# Mutations at the interface of a minibinder and a YtkA-like domain

The starting design is a helical minibinder of 72 residues that rests its second and third helices against a YtkA-like domain-containing protein from a Deltaproteobacteria bacterium. Nothing is measured in the laboratory: every structure and every effect described here is a computed prediction.

Target: MTLAICSAAFGVESKPERVECDVHAGPCKAHISKTRVTMDIEPKPVKAMQDLTFTITFAGEKPVAPPYIDLGMPGMNMGKNQVILKPAGELIYRGEGVIVRCPSGRRTWKAKVTVPDVGSVEFVFDVIY

Starting binder: NAREMILEVLKELLKERPIDPNHVDEAYFYYFYRVRELFKDAGISIEELERIVYDLFMIMLKKRIEELEKQQ

Folding the sequences together gives this model.
Amino acid sequence: MTLAICSAAFGVESKPERVECDVHAGPCKAHISKTRVTMDIEPKPVKAMQDLTFTITFAGEKPVAPPYIDLGMPGMNMGKNQVILKPAGELIYRGEGVIVRCPSGRRTWKAKVTVPDVGSVEFVFDVIY
Amino acid sequence: NAREMILEVLKELLKERPIDPNHVDEAYFYYFYRVRELFKDAGISIEELERIVYDLFMIMLKKRIEELEKQQ
Repeated sequence: MTLAICSAAFGVESKPERVECDVHAGPCKAHISKTRVTMDIEPKPVKAMQDLTFTITFAGEKPVAPPYIDLGMPGMNMGKNQVILKPAGELIYRGEGVIVRCPSGRRTWKAKVTVPDVGSVEFVFDVIY
Repeated sequence: NAREMILEVLKELLKERPIDPNHVDEAYFYYFYRVRELFKDAGISIEELERIVYDLFMIMLKKRIEELEKQQ
């Protein structure tokens, strides 16, 4: 049932797709709605406790408002760790962020890439401590 | 000094959000990110922030656990 209980207005769009990615090997690729999105993190290998550069590249349509990234760990409410992105070329956005070492040693992180008024996707990856 | 300034910030954060021993990692990150935001221009390396915040957080966690055990 395609209208199973107002899916267009409720649960379906509030839970972003998760995409597992090897950030050490290269860029991550996914879709936000119909737009292809690439995220790349430098320098490699991607390590905690150092300045990281996040590059978001769109294929096709330029977003109306700049995207942003929320850094976190799956299943954890960690407070706000946001990467603010600025234009860095046609369809390219770049910003700086830091991944902080988890005191329990958990190394699986996520970057939720949000395009305002369009949607989001979560890239899930491991970080070197 | 930086440790004393960070301690005062952590004391205020404890009033807002006491440490829940069942969610230690979440509490640690909440405090760490708030401290990092406030001290990002203070000339303190991220490694030194980690050392100071971790040390102070563990002291506060121990005190919180002892406090809760007294309520048994």

The site consists mostly of target loops rich in methionine. On binder helix 2, Phe29 lies among target Met73, Met76, Met78, Trp109 and the stretch from Val100 to Pro103. Around it, binder Asp25, Glu26 and Tyr33 hydrogen-bond to target Ser104, the Asn77 backbone and Asn81, respectively. On helix 3, Ile46 and Glu50 meet target Met49, and Glu50 forms a salt bridge with target Arg101.

Each mutant is built from and compared with the parent, the best design at that point. Mutated positions always belong to the binder.

## E26R/Y30S

With E26R/Y30S, interaction with the target is predicted to be disfavoured. Arg26 keeps the hydrogen bond to the target Asn77 backbone but no longer packs against that residue. Ser30 gives up the tyrosine's faint contact with target Met78 and Gly79, while binder Ile46 picks up target Gln50. Either loss along the loop could account for the decline.

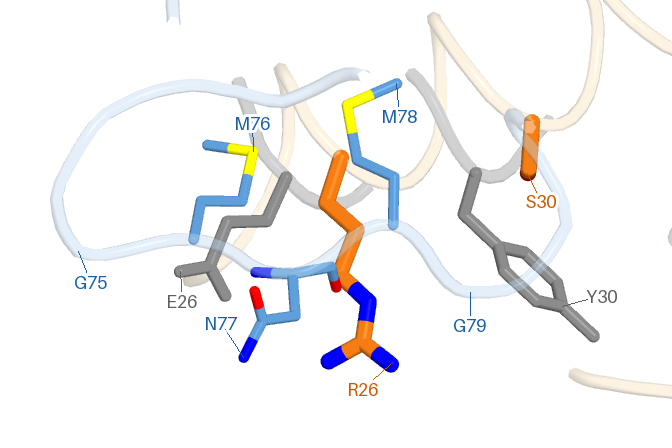
E26R/Y30S beside target Gly75 to Gly79, with old side chains in gray, new ones in orange and target residues in blue. Here and below, any dashes link polar atoms that lie close in one sampled model; the text follows the consensus of the predictions, so the two can differ.

## D25L/Y33D

Modelled binding drops with D25L/Y33D. Leu25 adds packing against target Pro103 and Ser104, but its hydrocarbon side chain cannot hydrogen-bond to the serine. Asp33 only grazes target Val100, whereas the tyrosine covered Met78, Asn81 and Val100. A short carboxylate probably suits this largely nonpolar surface poorly, although the two effects are not separated.

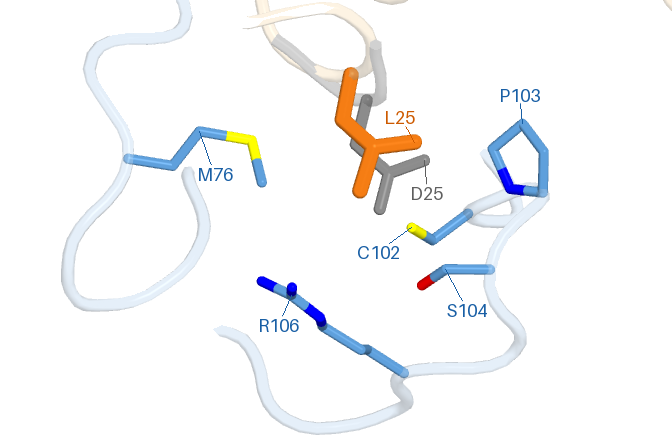
D25L with target Met76, Cys102, Pro103, Ser104 and Arg106.

## E47F

Introduced into the parent, E47F impairs predicted binding. Glutamate and phenylalanine both make only marginal contact with target Met49, so the ring gains no real packing. The contacts do not explain the decline.

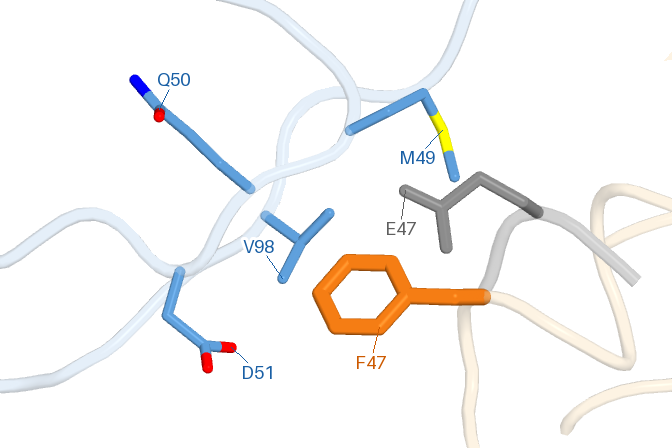
E47F near target Met49, Gln50, Asp51 and Val98.

## Y28F/F32T

In the Y28F/F32T mutant, interaction is predicted to be strongly disfavoured, and the binder cannot be placed reliably. In the parent, Tyr28 rests on target Pro103 and Phe32 on target Val100. The first mutation removes only a hydroxyl, while the second removes a whole ring from a hydrophobic contact. F32T is thus the likelier cause, but it is not tested alone.

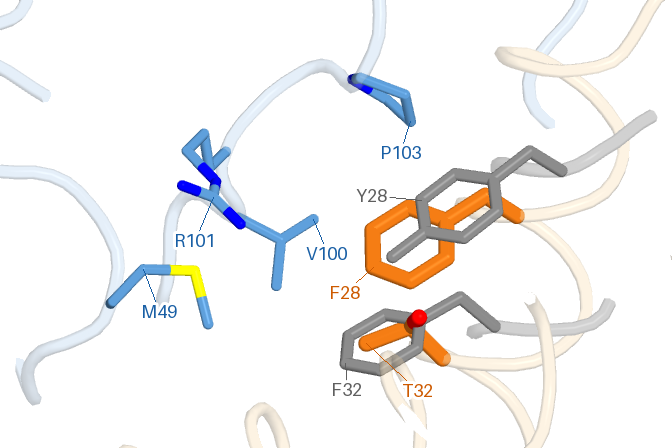
Y28F/F32T with target Met49, Val100, Arg101 and Pro103.

## E50D

With E50D, binding falls sharply in the model, leaving no dependable complex. Glu50 packs against target Met49 and pairs with target Arg101. Aspartate has the same charge but is one methylene shorter, which suggests that these contacts depend on reach as well as charge.

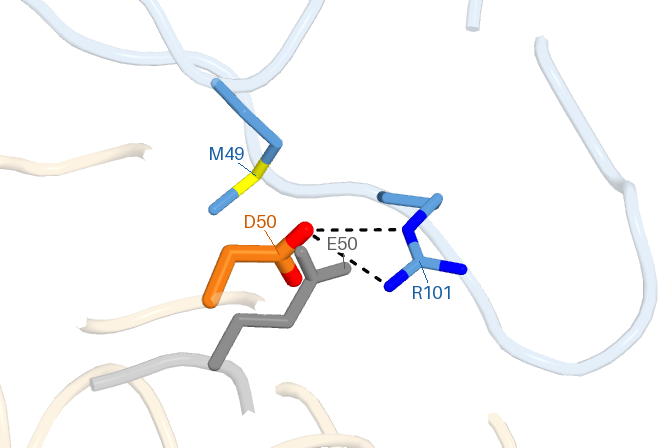
E50D beside target Met49 and Arg101.

## E26Q/F32W

Placed in the parent, E26Q/F32W severely impairs predicted binding, and the binder's position becomes uncertain. Gln26 removes a negative charge next to target Met76 and Asn77, and Trp32 brings a larger ring to target Val100. Crowding at position 32 is plausible, but so is a cost from neutralising position 26.

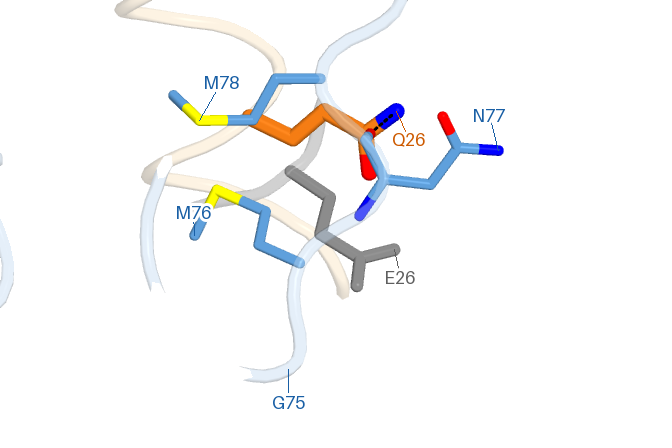
E26Q with target Gly75, Met76, Asn77 and Met78.

## F29D/I46S

Under F29D/I46S, interaction is expected to be heavily disfavoured, with no well-defined complex. Phe29 occupies the hydrophobic centre of the site, where a buried aspartate would lose its water without an obvious compensating partner. Ser46 also removes most of the nonpolar surface facing target Met49. Both may contribute.

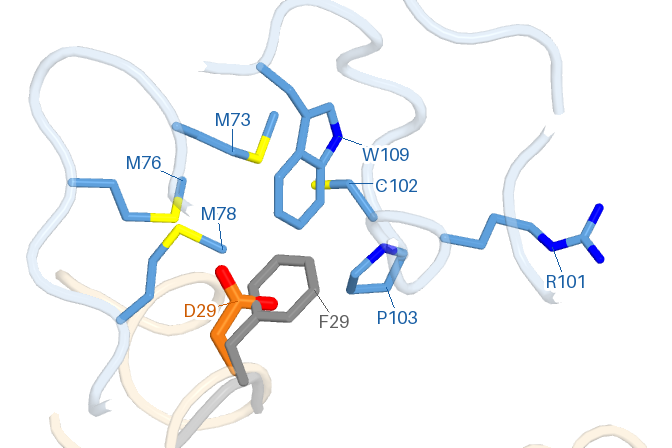
F29D, laid onto the parent's pose, among target Met73, Met76, Met78, Arg101, Cys102, Pro103 and Trp109.

## R36K/E37K

Modelled binding rises with R36K/E37K, and this mutant becomes the parent. Lys36 brushes target Val98 as the arginine did, and position 37 has no lasting target contact before or after. The pair makes the binder more positive, but the contacts offer no explanation for the gain.

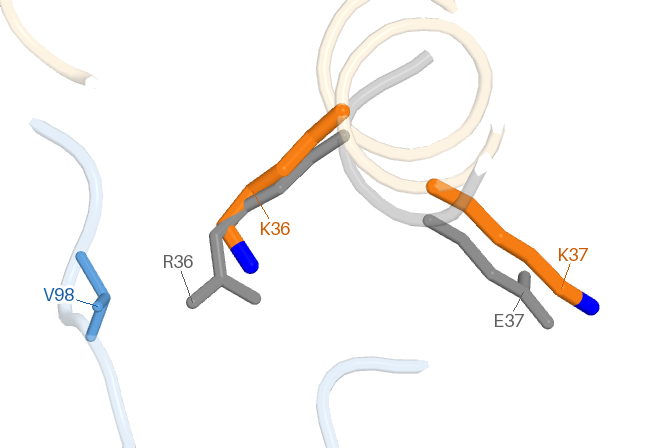
R36K/E37K near target Val98.

## F29L

Swapped into the parent, F29L boosts predicted binding and is carried forward. Leucine retains target Met73, Met78, Val100, Cys102 and Trp109, but gives up Met76, Arg101 and Pro103. Elsewhere, binder Arg17 gains a hydrogen bond to the target Asn77 backbone, Asp25 packs against target Ser104 and Tyr30 against target Met78. Binder Tyr54 loses target Pro103.

The smaller side chain, still hydrophobic, may let helix 2 settle so that its neighbours fit better. A residue can evidently touch less of the target while the predicted interface improves.

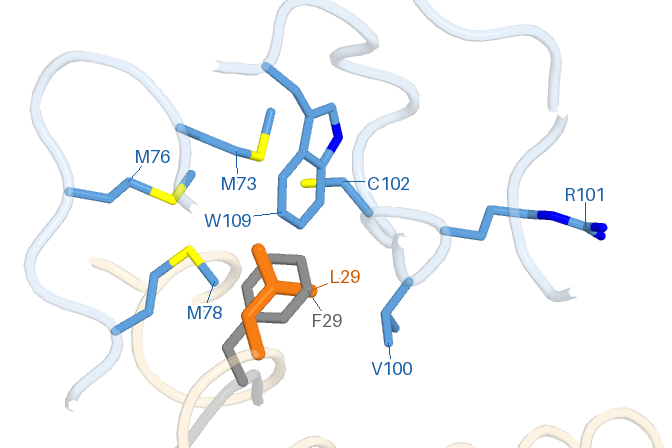
F29L among target Met73, Met76, Met78, Val100, Arg101, Cys102 and Trp109.

## E26K/E47R

With E26K/E47R, interaction is predicted to be strongly disfavoured. Lys26 keeps target Met76 and the Asn77 backbone bond but loses packing against Asn77, and Arg47 remains at the fringe of target Met49. Binder Arg17 loses its hydrogen bond, and Asp25 loses target Met76 and Pro103. New contacts from binder Val24 and Tyr54 to target Pro103, and from Ile46 to target Gln50, do not compensate. The two charge reversals appear to shift the binder, though neither is isolated.

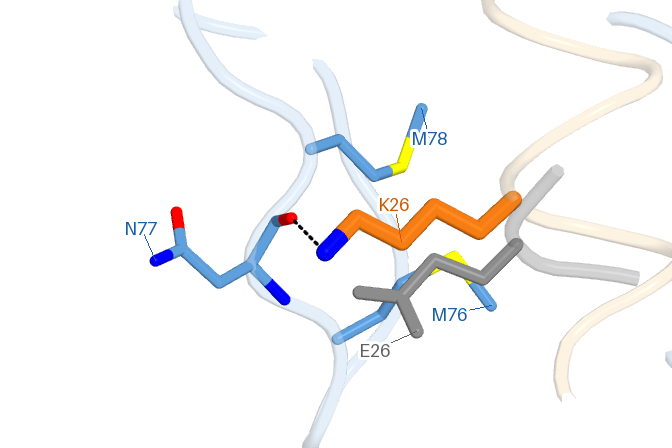
E26K beside target Met76, Asn77 and Met78.

## Y33N

Binding drops steeply in the model with Y33N, and no trustworthy arrangement remains. In this parent, Tyr33 packs against target Met78, Asn81, Val100 and Trp109 and hydrogen-bonds to the backbone of Val98 and Val100. Asparagine can form hydrogen bonds, but like the earlier aspartate it probably lacks the reach and ring surface needed here.

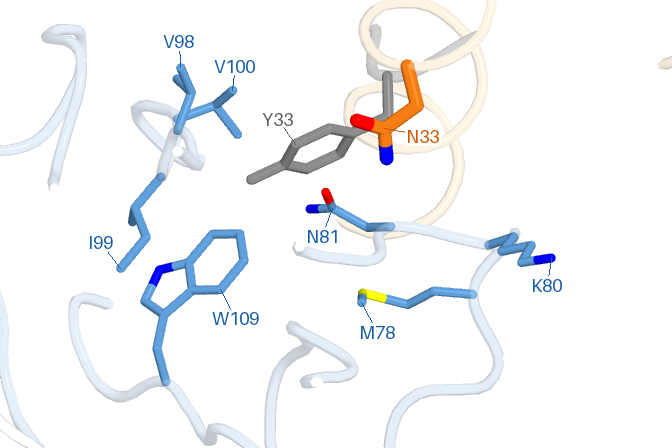
Y33N with target Met78, Lys80, Asn81, Val98, Ile99, Val100 and Trp109.

## F32M/I46L

Added to the parent, F32M/I46L improves predicted binding, and both mutations are kept. Met32 holds target Val100 but lacks the contact that Phe32 makes with target Met49 in this parent. Leu46 packs against Met49 as isoleucine did, and binder Leu29 loses target Val100. With no new partners, the gain may reflect a better fit of these hydrophobic shapes, and it cannot be assigned to either one.

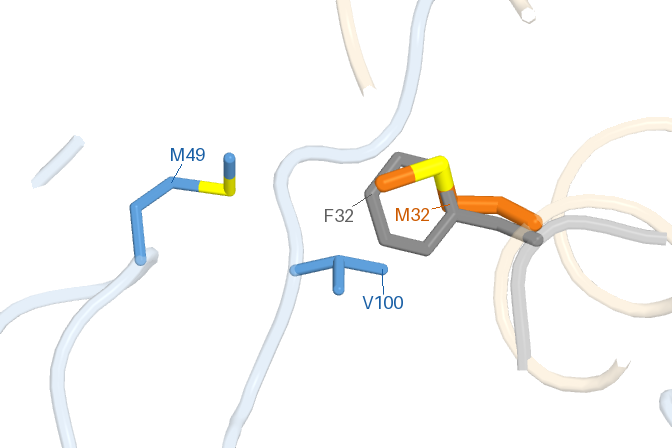
F32M beside target Met49 and Val100.

## Y33N/E47S

Under Y33N/E47S, interaction is predicted to be greatly disfavoured, and the binding mode is unresolved. Glu47 scarcely reaches target Met49, whereas Tyr33 supplies extensive packing and backbone hydrogen bonds. Since Y33N alone has a similar effect in the previous parent, it is probably sufficient here.

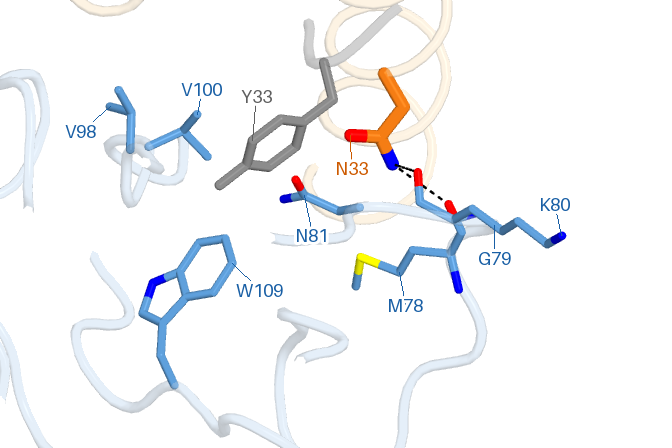
Y33N among target Met78, Gly79, Lys80, Asn81, Val98, Val100 and Trp109.

## D25S/Y33N

Modelled binding falls sharply with D25S/Y33N, again without a reliable complex. The parent's Asp25 packs against target Met76, Cys102 and Pro103 and hydrogen-bonds to both the side chain and backbone of Ser104. Serine may not reach these partners, but loss of the Tyr33 ring could explain the result by itself.

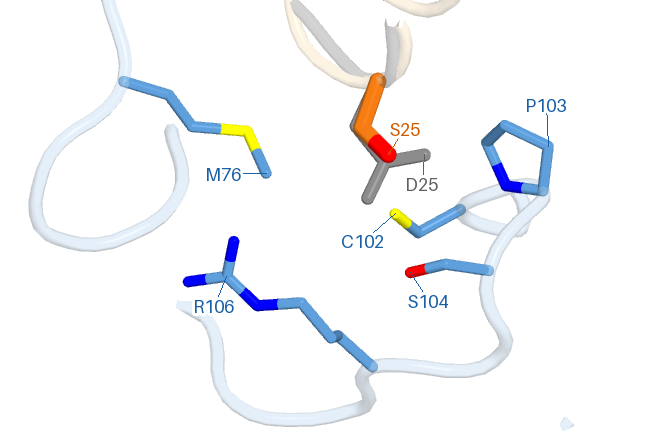
D25S, laid onto the parent's pose, with target Met76, Cys102, Pro103, Ser104 and Arg106.

## Y33N/E69K

Introduced into the parent, Y33N/E69K severely weakens predicted binding and leaves the binder's placement in doubt. Glu69, near the end of helix 3, has no regular contact with the target. Reversing its charge does not offset the missing tyrosine, which remains the likely cause.

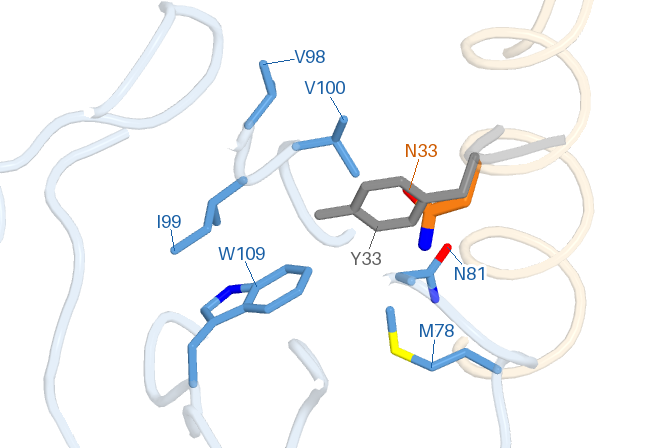
Y33N, laid onto the parent's pose, with target Met78, Asn81, Val98, Ile99, Val100 and Trp109.

## D25S

With D25S alone, interaction is predicted to be essentially unaffected, and the parent is retained. Ser25 keeps only target Met76, losing Cys102, Pro103 and the hydrogen bonds to Ser104. Those bonds may yield little net benefit because water can satisfy the same groups. This points to Y33N as the main cause of the decline in D25S/Y33N.

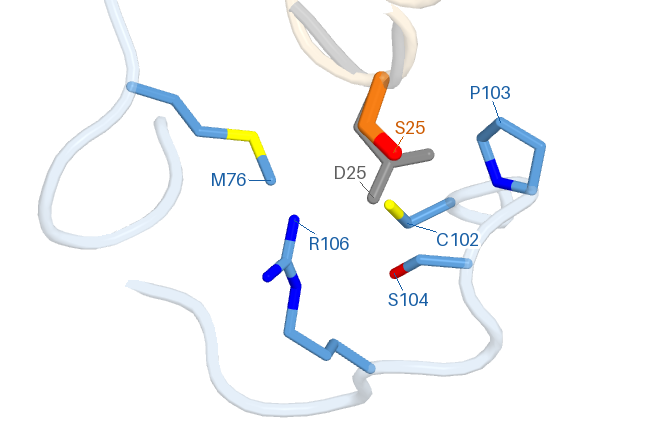
D25S beside target Met76, Cys102, Pro103, Ser104 and Arg106.

## E26A/L46K

Binding drops steeply in the model with E26A/L46K, and no clear complex forms. Ala26 removes most of the side chain lying against target Met76 and the Asn77 backbone. Lys46 puts a charge where leucine packs against target Met49. Either could be responsible, as both positions also feature in earlier unfavourable pairs.

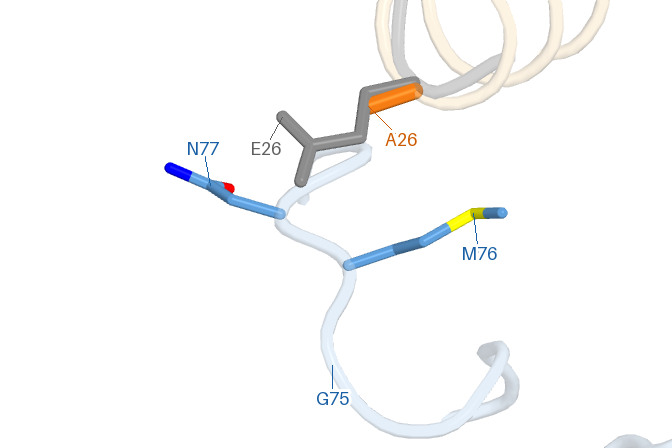
E26A, laid onto the parent's pose, with target Gly75, Met76 and Asn77.

## D25S/L38A

Swapped into the parent, D25S/L38A leaves predicted binding about level and is not adopted. Ser25 again touches only target Met76, and neither leucine nor alanine at position 38 engages the target. Trimming this side chain seems to matter little to the interface.

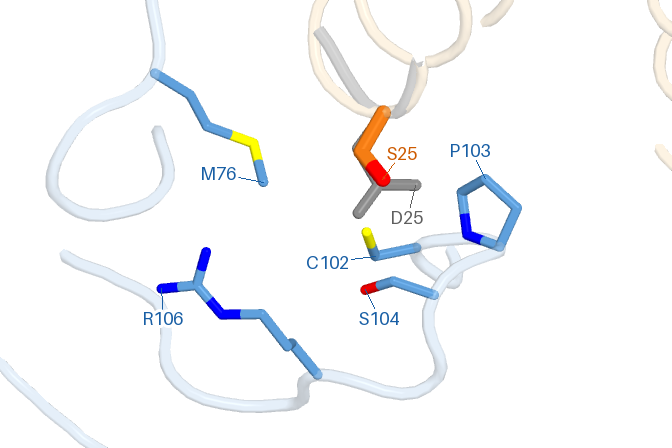
D25S with target Met76, Cys102, Pro103, Ser104 and Arg106.

## N1S/D25S

Under N1S/D25S, interaction is expected to be largely unchanged, so the parent stands. The binder's first residue makes no sustained target contact in either form. Ser25 once more retains target Met76 and gives up the Ser104 hydrogen bonds at no evident cost.

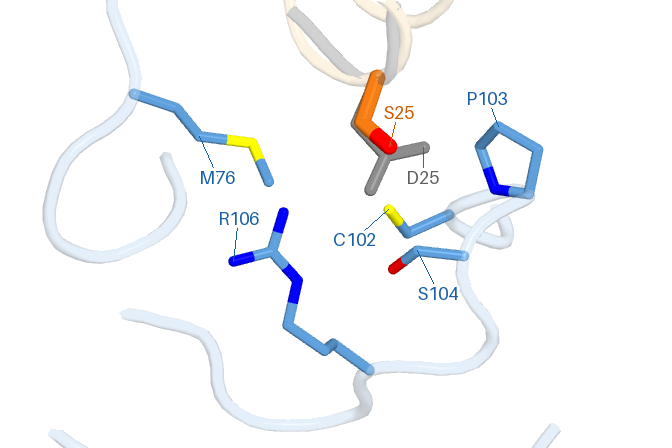
D25S near target Met76, Cys102, Pro103, Ser104 and Arg106.

## The resulting design and what the target favours

The best design overall carries F29L/F32M/R36K/E37K/I46L. It is predicted to bind far better than the start, with a confidently modelled interface.

Final binder: NAREMILEVLKELLKERPIDPNHVDEAYLYYMYRVKKLFKDAGISLEELERIVYDLFMIMLKKRIEELEKQQ

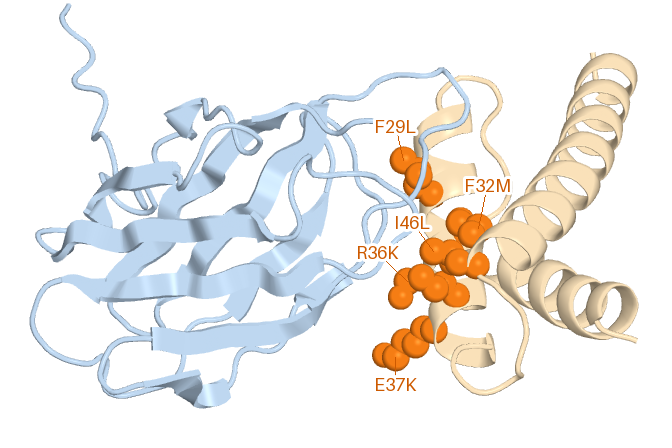
The final complex, with the target in pale blue, the binder in pale orange and side chains that differ from the start as orange spheres.

The predictions favour a hydrophobic centre on binder helix 2. At position 29, leucine is preferred to phenylalanine against target Met73, Met78, Cys102 and Trp109. Position 33 favours tyrosine, which combines packing with hydrogen bonds to the target backbone at Val98 and Val100. On helix 3, position 50 favours glutamate over the shorter aspartate opposite target Arg101.

Evidence from paired mutations is less direct. It supports medium-sized hydrophobic residues at position 32, against target Val100, and position 46, against target Met49. It also supports keeping Glu26 beside target Met76 and Asn77, since every mutant that replaces it fares worse. Lys36 and Lys37 help as a pair for reasons the contacts do not reveal, while position 25 accepts either aspartate or serine.

The predictions argue against short polar residues at position 33, a shortened acid at 50 and phenylalanine at 47. More tentatively, they also disfavour a charge at 29, threonine or tryptophan at 32, and polar or charged side chains at 46.